The binder covers a stretch of the target where helix meets strand, a surface of nonpolar patches bordered by charged side chains. The target is a bacterial Clp ATPase C-terminal domain-containing protein, and the binder is a nanobody. The structures and all effects on binding described here come from computation, not from experiment.

Target sequence: MLKEQLREIGKIQVSMLAKRLEDKNMDLALSDAALDFLAEVGYDPVYGARPLKRAIQKELETKIAKAILRGEFHNGDTIFVDVELERLSFKKAG

Starting nanobody: QVQLVESGGGLVQAGGSLRLSCAASGSSSNFFSMGWYRQAPGKQREVVATSFRNGTLEYADSVKGRFTISRDNDKNTVDLQMNNLKPEDTADYYCRALSRRSRYFLSDYWGQGTQVTVSS

Modelled complex:
Amino acid sequence: MLKEQLREIGKIQVSMLAKRLEDKNMDLALSDAALDFLAEVGYDPVYGARPLKRAIQKELETKIAKAILRGEFHNGDTIFVDVELERLSFKKAG
Amino acid sequence: QVQLVESGGGLVQAGGSLRLSCAASGSSSNFFSMGWYRQAPGKQREVVATSFRNGTLEYADSVKGRFTISRDNDKNTVDLQMNNLKPEDTADYYCRALSRRSRYFLSDYWGQGTQVTVSS
Repeated sequence: MLKEQLREIGKIQVSMLAKRLEDKNMDLALSDAALDFLAEVGYDPVYGARPLKRAIQKELETKIAKAILRGEFHNGDTIFVDVELERLSFKKAG
Repeated sequence: QVQLVESGGGLVQAGGSLRLSCAASGSSSNFFSMGWYRQAPGKQREVVATSFRNGTLEYADSVKGRFTISRDNDKNTVDLQMNNLKPEDTADYYCRALSRRSRYFLSDYWGQGTQVTVSS
């Protein structure tokens, strides 16, 4: 499976999550590095892209939900997702 | 095509100051963010400061109070004023700009870097 194909599958899965966040009046903005990180952690040489949905749930959806519960993000915020020190970072960008 | 060019690096004694500048050229640019990153030898690249389009500024804890990021939308530049420099600030400094390419996704643009060396 080509890297670009895996990125496109990841974009679809991330967009589904982002639409649910819009229902809570929050925006999502991912860098290329964050998308590449998700594609990398969600790829298995045996199972291909099958783990990608679970990786997005673990690395993105769950971590955002916890950050919201901790009060790090509120209505009207944009959640900027990037990569720092080989991990996803989540910052309020406005 | 967007191109980023850094300038202002050099050799400075500890306690001194430098001002880095990054100019974006190419098509019009209403960037989501512009910022500065650095990479010291043998270390991973780290964020130094980010200026978001809405005016929000973010700084690494290690540079707070010493570095100031500023953005000039008319000139399409982002500057980093670095004061009270320390030897641990020695690194290659990179400009990064993010533009929105779709509803949820950003495109990265990186400069080639400018070297900052702080001698004790």

Residues are numbered sequentially along each chain, not by an antibody scheme. The nanobody's CDR3 loop lies against the target's helices and the strand around target Leu30, while CDR1 and CDR2 meet the strands bearing target Phe80 and Ala93. Each design changes the baseline, the best binder so far, which at first is the starting nanobody.

The first design is L98E+S107T, in CDR3. Binder Leu98 rests on target Phe80, and binder Ser107 grazes target Asp32. Put simply, the pair is predicted to leave the binder sticking about as before. Glu98 still lies on the ring, probably through its methylene groups, although its charge sits near target Asp82 and binder Leu106 loses a backbone hydrogen bond to target Asp32. The baseline stands.

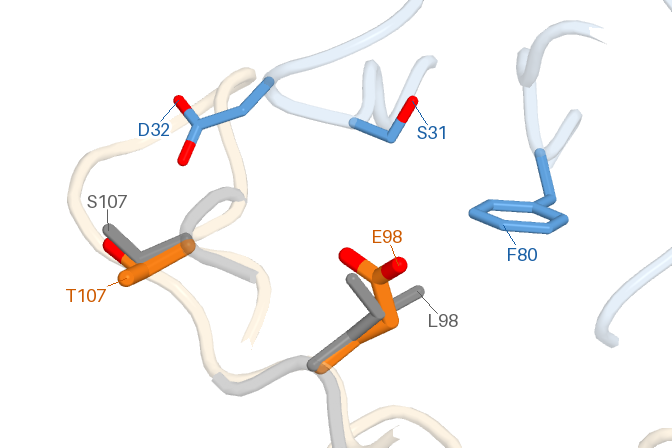
L98E+S107T, with old side chains in gray, new ones in orange, and target Ser31, Asp32 and Phe80 in blue. Dashes in these pictures mark polar contacts in a single prediction; the text goes by what most predictions agree on, which may be fewer bonds.

In F52I+F105S, CDR2's Phe52 starts against target Phe80 and Ala93, and CDR3's Phe105 against target Lys11, Val14, Leu30 and Leu35. Introduced into this binder, the changes are a predicted setback. Ile52 keeps the same partners, but Ser105 only brushes target Leu30. A small polar group cannot cover that largely nonpolar patch, which is the likelier cause, though the binder's framework also loses some contacts.

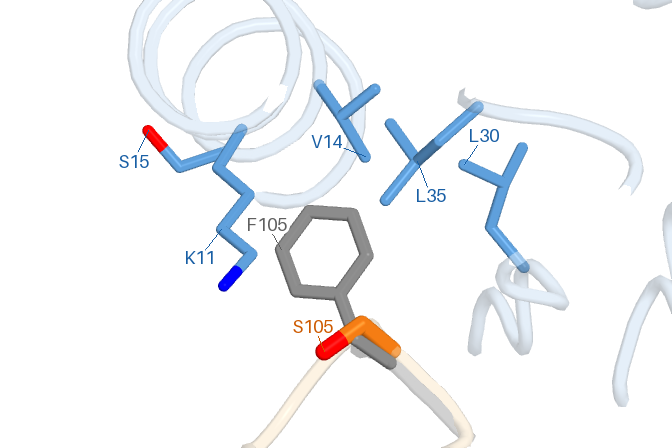
F105S beside target Lys11, Val14, Ser15, Leu30 and Leu35.

R96L+Y104W alters CDR3, where Arg96 forms a salt bridge with target Asp82, and Tyr104 lies on target Ser15, Ala18 and Glu22, hydrogen-bonding to the last. Computed affinity falls relative to the baseline. Leu96 finds no steady partner, while Trp104 stays on the helix and reaches target Lys19 and Leu28 but gives up the bond to Glu22. Either lost polar link could account for the decline.

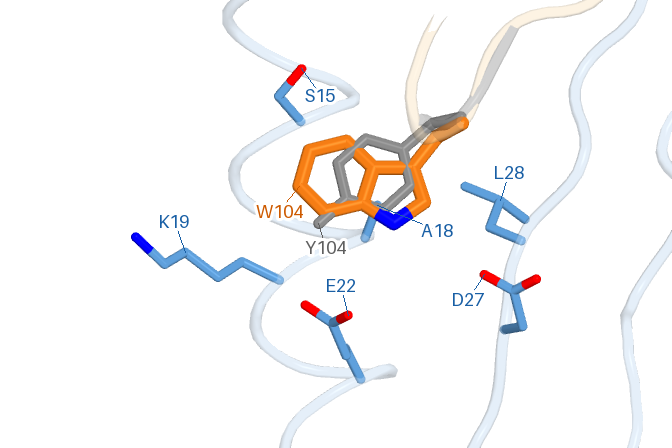
Y104W among target Ser15, Ala18, Lys19, Glu22 and Leu28.

Y104S+L106A changes the two CDR3 residues that make backbone hydrogen bonds with target Leu30. Besides the helix contacts of binder Tyr104, it involves those of binder Leu106 with target Ala29, Leu30 and Phe80. Under these changes, modelled binding is far worse, and no reliable placement of the nanobody emerges. Backbone pairing probably needs the shelter of bulky side chains, although the two losses cannot be separated.

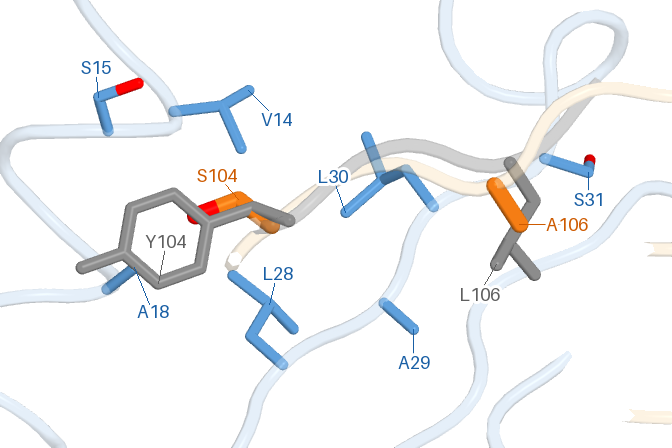
Y104S+L106A, shown with target Ser15, Ala18, Ala29 and Leu30.

F52D+R96Y replaces the binder's ring on target Phe80 and Ala93, along with its salt bridge to target Asp82. The binder is expected to hold much less tightly. Its position is too uncertain for new contacts to be read. A carboxylate is costly to bury against nonpolar groups and tyrosine offers no positive charge, so both changes may contribute.

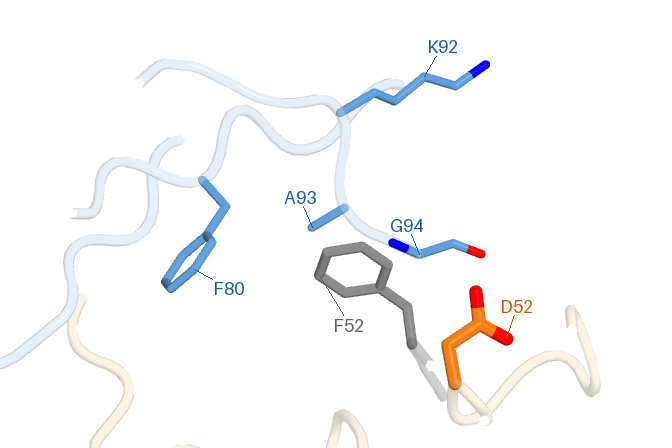
F52D near target Phe80, Lys92, Ala93 and Gly94.

R100S+S107N concerns lighter CDR3 contacts: Arg100 skims target Leu28, Ala29 and Thr78, and Ser107 skims target Asp32. For predicted binding, this is a neutral pair, and the baseline is kept. Ser100 has no steady contact, and Asn107 remains at the margin. Neither original side chain seems to supply much.

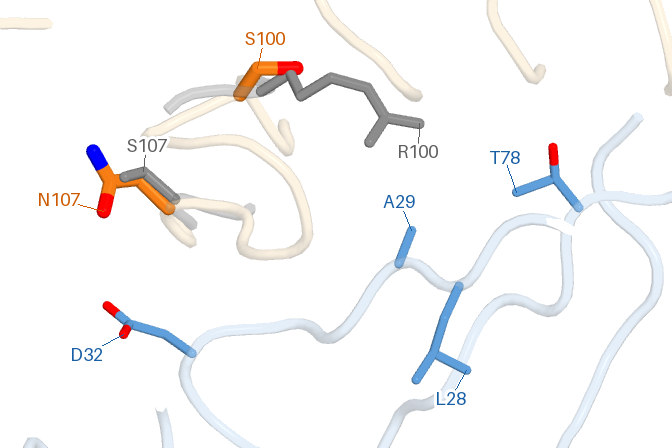
R100S+S107N with target Leu28, Ala29, Asp32 and Thr78.

Next is E58Y+R96N. In CDR2, Glu58 scarcely reaches target Lys92, while binder Arg96 pairs with target Asp82. The variant's computed affinity is below the baseline's. Tyr58 settles against target Lys91, but Asn96 makes no lasting contact, and binder Asp108 loses a backbone hydrogen bond to target Asp32. The missing salt bridge plausibly outweighs the added packing.

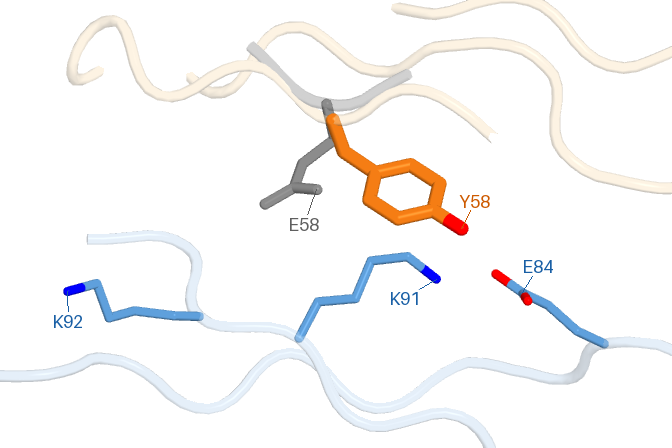
E58Y beside target Glu84, Lys91 and Lys92.

In N54S+R103K, CDR2's Asn54 begins with a hydrogen bond to the backbone of target Ala93, and CDR3's Arg103 with salt bridges to target Glu22 and Asp27. Under this pair, predicted binding is better, and the design becomes the baseline. Ser54 preserves the hydrogen bond, and Lys103 pairs with Glu22 alone. The contacts do not explain the gain, and neither change can be credited separately.

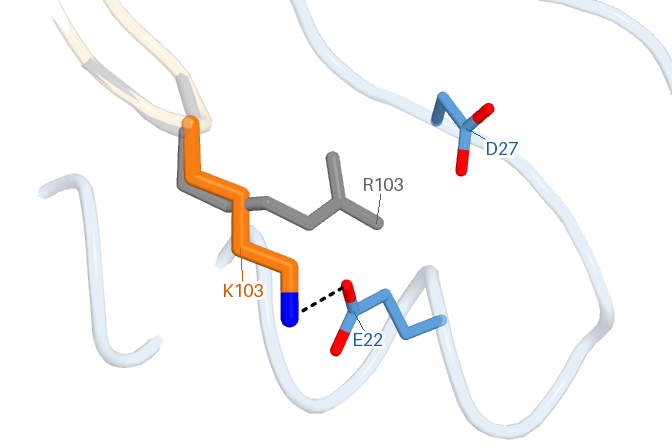
R103K with target Glu22 and Asp27.

F32W+R96K involves CDR1's Phe32, which lies on target Ala29, Thr78, Phe80 and Ala93, and the binder's arginine opposite target Asp82. In short, the model has this binder sticking less tightly. Trp32 loses touch with target Thr78, while Lys96 retains the salt bridge and binder Asp108 gains contacts with target Ser31 and Asp32. The larger ring may fit poorly, or lysine may be an imperfect substitute for arginine's broad guanidinium group.

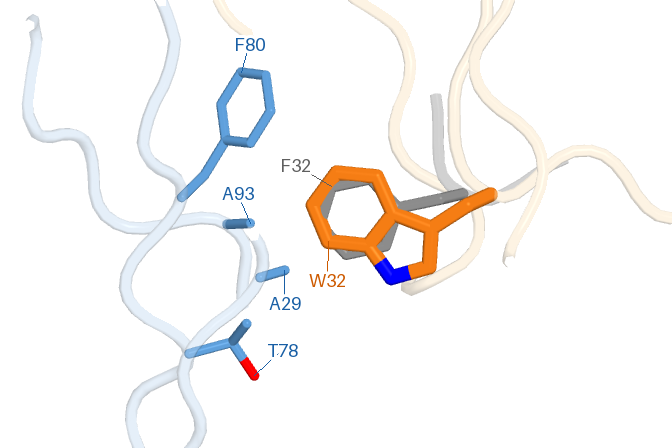
F32W among target Ala29, Thr78, Phe80 and Ala93.

R100W+K103L removes positive charges from CDR3, where Arg100 lightly touches the strands around target Ala29 and Lys103 pairs with target Glu22. Together they make little difference to predicted binding and are not kept. Trp100 packs against target Ala29, and Leu103 has no steady partner. Either this salt bridge is worth little, or the new packing offsets its loss.

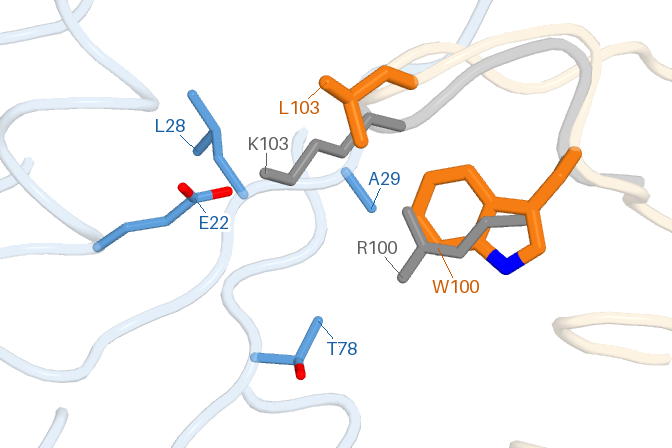
R100W+K103L near target Glu22, Leu28, Ala29 and Thr78.

K103R+S107Y restores arginine where binder Lys103 meets target Glu22, and enlarges binder Ser107 at the edge of target Asp32. Modelled affinity roughly matches the baseline, which stays. Arg103 again reaches target Glu22 and Asp27, binder Arg100 also pairs with Asp27, and Tyr107 remains peripheral. Binder Arg101 loses a salt bridge to target Asp32 but escapes the like charges of target Arg7 and Lys11. These exchanges may simply cancel.

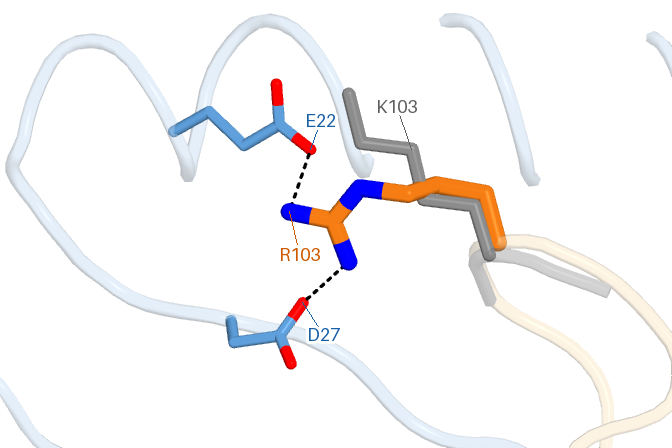
K103R opposite target Glu22 and Asp27.

T56I+E58N lies in CDR2, where Thr56 grazes target Lys92, Ala93 and Gly94, and Glu58 grazes target Lys92. With these changes, binding is predicted to be better, and both pass into the baseline. Ile56 now packs along the stretch that threonine only brushed, and Asn58 rests on target Lys91 and hydrogen-bonds to it. Added nonpolar surface and a well-placed amide probably tighten this edge, though their shares are unknown.

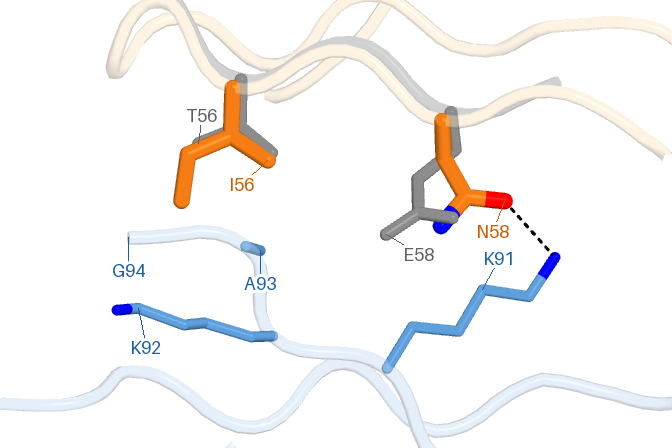
T56I+E58N along target Lys91, Lys92, Ala93 and Gly94.

F105E+D108H changes the CDR3 ring seated by target Val14, Leu30 and Leu35, and a CDR3 aspartate close to the like charge of target Asp32. The resulting binder is expected to stick far less tightly. It shifts on the target, and neither new residue holds a contact. As with serine at position 105, a polar group seems unable to replace the ring, and any relief from repulsion at position 108 fails to compensate.

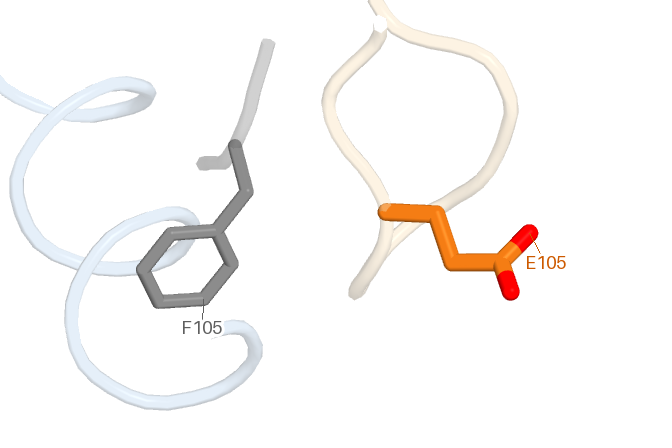
F105E, with the baseline binder laid onto this design's pose.

In L106Q+S107G, binder Leu106 starts on target Ala29, Leu30 and Phe80, with binder Ser107 just touching target Asp32. The pair is a large predicted setback. The nanobody moves, both positions lose contact, and binder Phe32 leaves target Thr78. Glutamine probably suits the nonpolar seat poorly, and glycine may loosen the backbone that pairs with target Leu30.

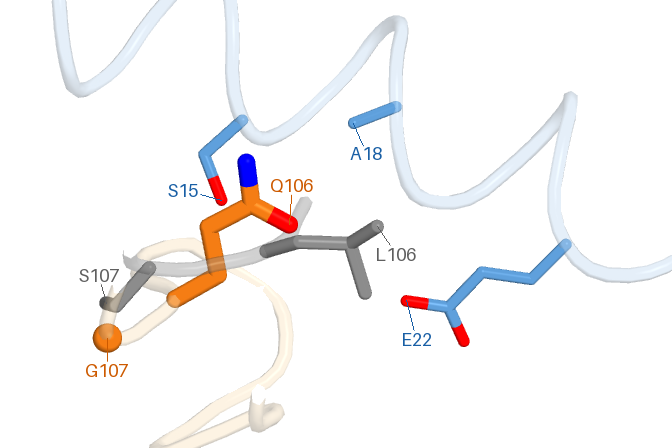
L106Q+S107G, with the baseline binder laid onto this design's pose and target Ser15, Ala18 and Glu22 drawn.

F52T+R96L returns to binder Phe52, on target Phe80 and Ala93, and binder Arg96, paired with target Asp82. Computed affinity drops far below the baseline. Thr52 reaches only Ala93, Leu96 has no stable partner, and binder Ile56 slips off target Gly94. Uncovering target Phe80 while breaking the nearby salt bridge likely weakens the whole strand-side contact.

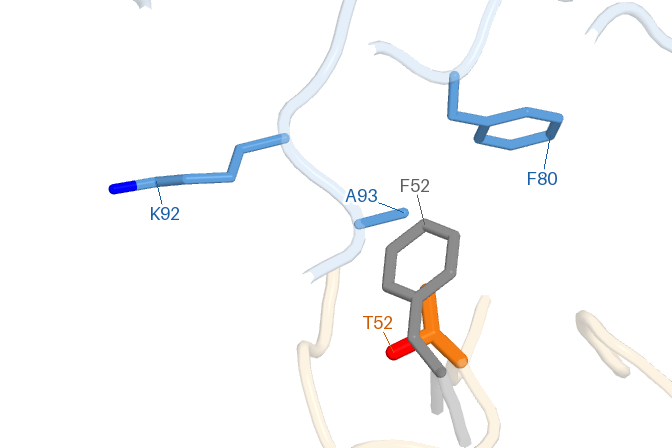
F52T with target Phe80, Lys92 and Ala93.

F32L+R100F exchanges the CDR1 ring lying across target Ala29, Thr78, Phe80 and Ala93, and the CDR3 arginine that skims target Ala29. Modelled binding is essentially unaffected, so the baseline remains. Leu32 makes only faint contact, whereas Phe100 packs on target Ala29. The new ring may make up for the old one, or position 32 may matter less than its contacts suggest.

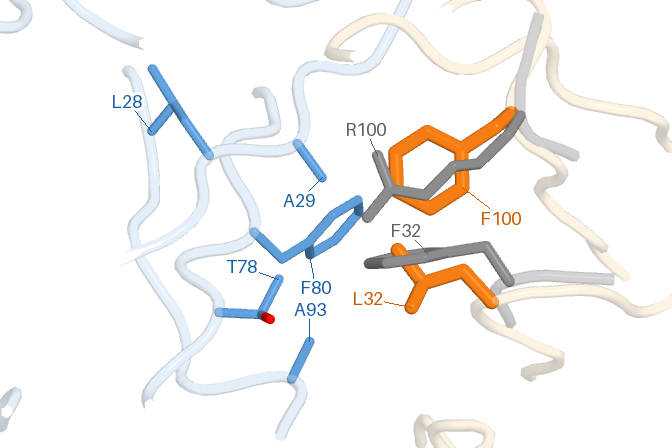
F32L+R100F near target Leu28, Ala29, Thr78, Phe80 and Ala93.

K103F+S107G replaces the binder's lysine paired with target Glu22 and its serine bordering target Asp32. Put simply, the binder is predicted to stick much less tightly. Phe103 only brushes target Leu28, and Gly107 stays near target Asp32. Because a design with leucine at position 103 holds level, the lost salt bridge seems an insufficient explanation. Glycine's flexibility is a suspect, but so is the bulky ring.

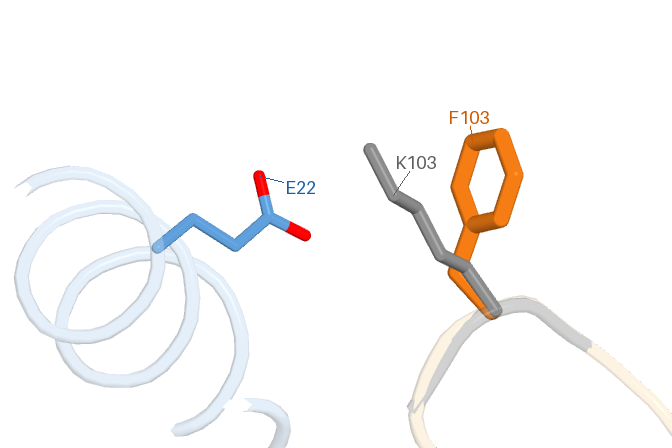
K103F beside target Glu22.

The best design overall is N54S+T56I+E58N+R103K. It is predicted to bind better than the starting nanobody, and its interface is modelled with confidence.

Final nanobody: QVQLVESGGGLVQAGGSLRLSCAASGSSSNFFSMGWYRQAPGKQREVVATSFRSGILNYADSVKGRFTISRDNDKNTVDLQMNNLKPEDTADYYCRALSRRSKYFLSDYWGQGTQVTVSS

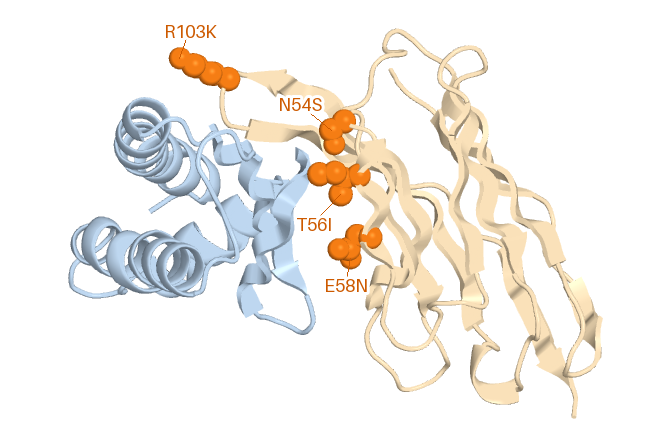
The final complex, with the target in pale blue, the binder in pale orange and side chains that differ from the start as orange spheres.

For this target, the predictions favor a CDR3 that pairs its backbone with target Leu30 and surrounds that pairing with large side chains. Binder Tyr104 lies on the helix and bonds to target Glu22, Phe105 covers the patch at target Val14 and Leu35, and Leu106 reaches target Phe80. On the strands, they favor a bulky nonpolar residue at binder position 52 and arginine at 96, opposite target Asp82. Every design replacing that arginine fares worse, although always alongside another change.

At the CDR2 edge, the favored combination is a small hydrogen-bonding residue at 54, isoleucine at 56 and asparagine at 58, facing target Lys91 to Gly94. Binder positions 98, 100 and 107 appear more permissive, as do 32 and 103 in some pairings. Since every change comes with a partner, these preferences remain inferences. The predictions argue against small or polar replacements at binder positions 52, 105 and 106, against serine at 104, and, more tentatively, against glycine at 107.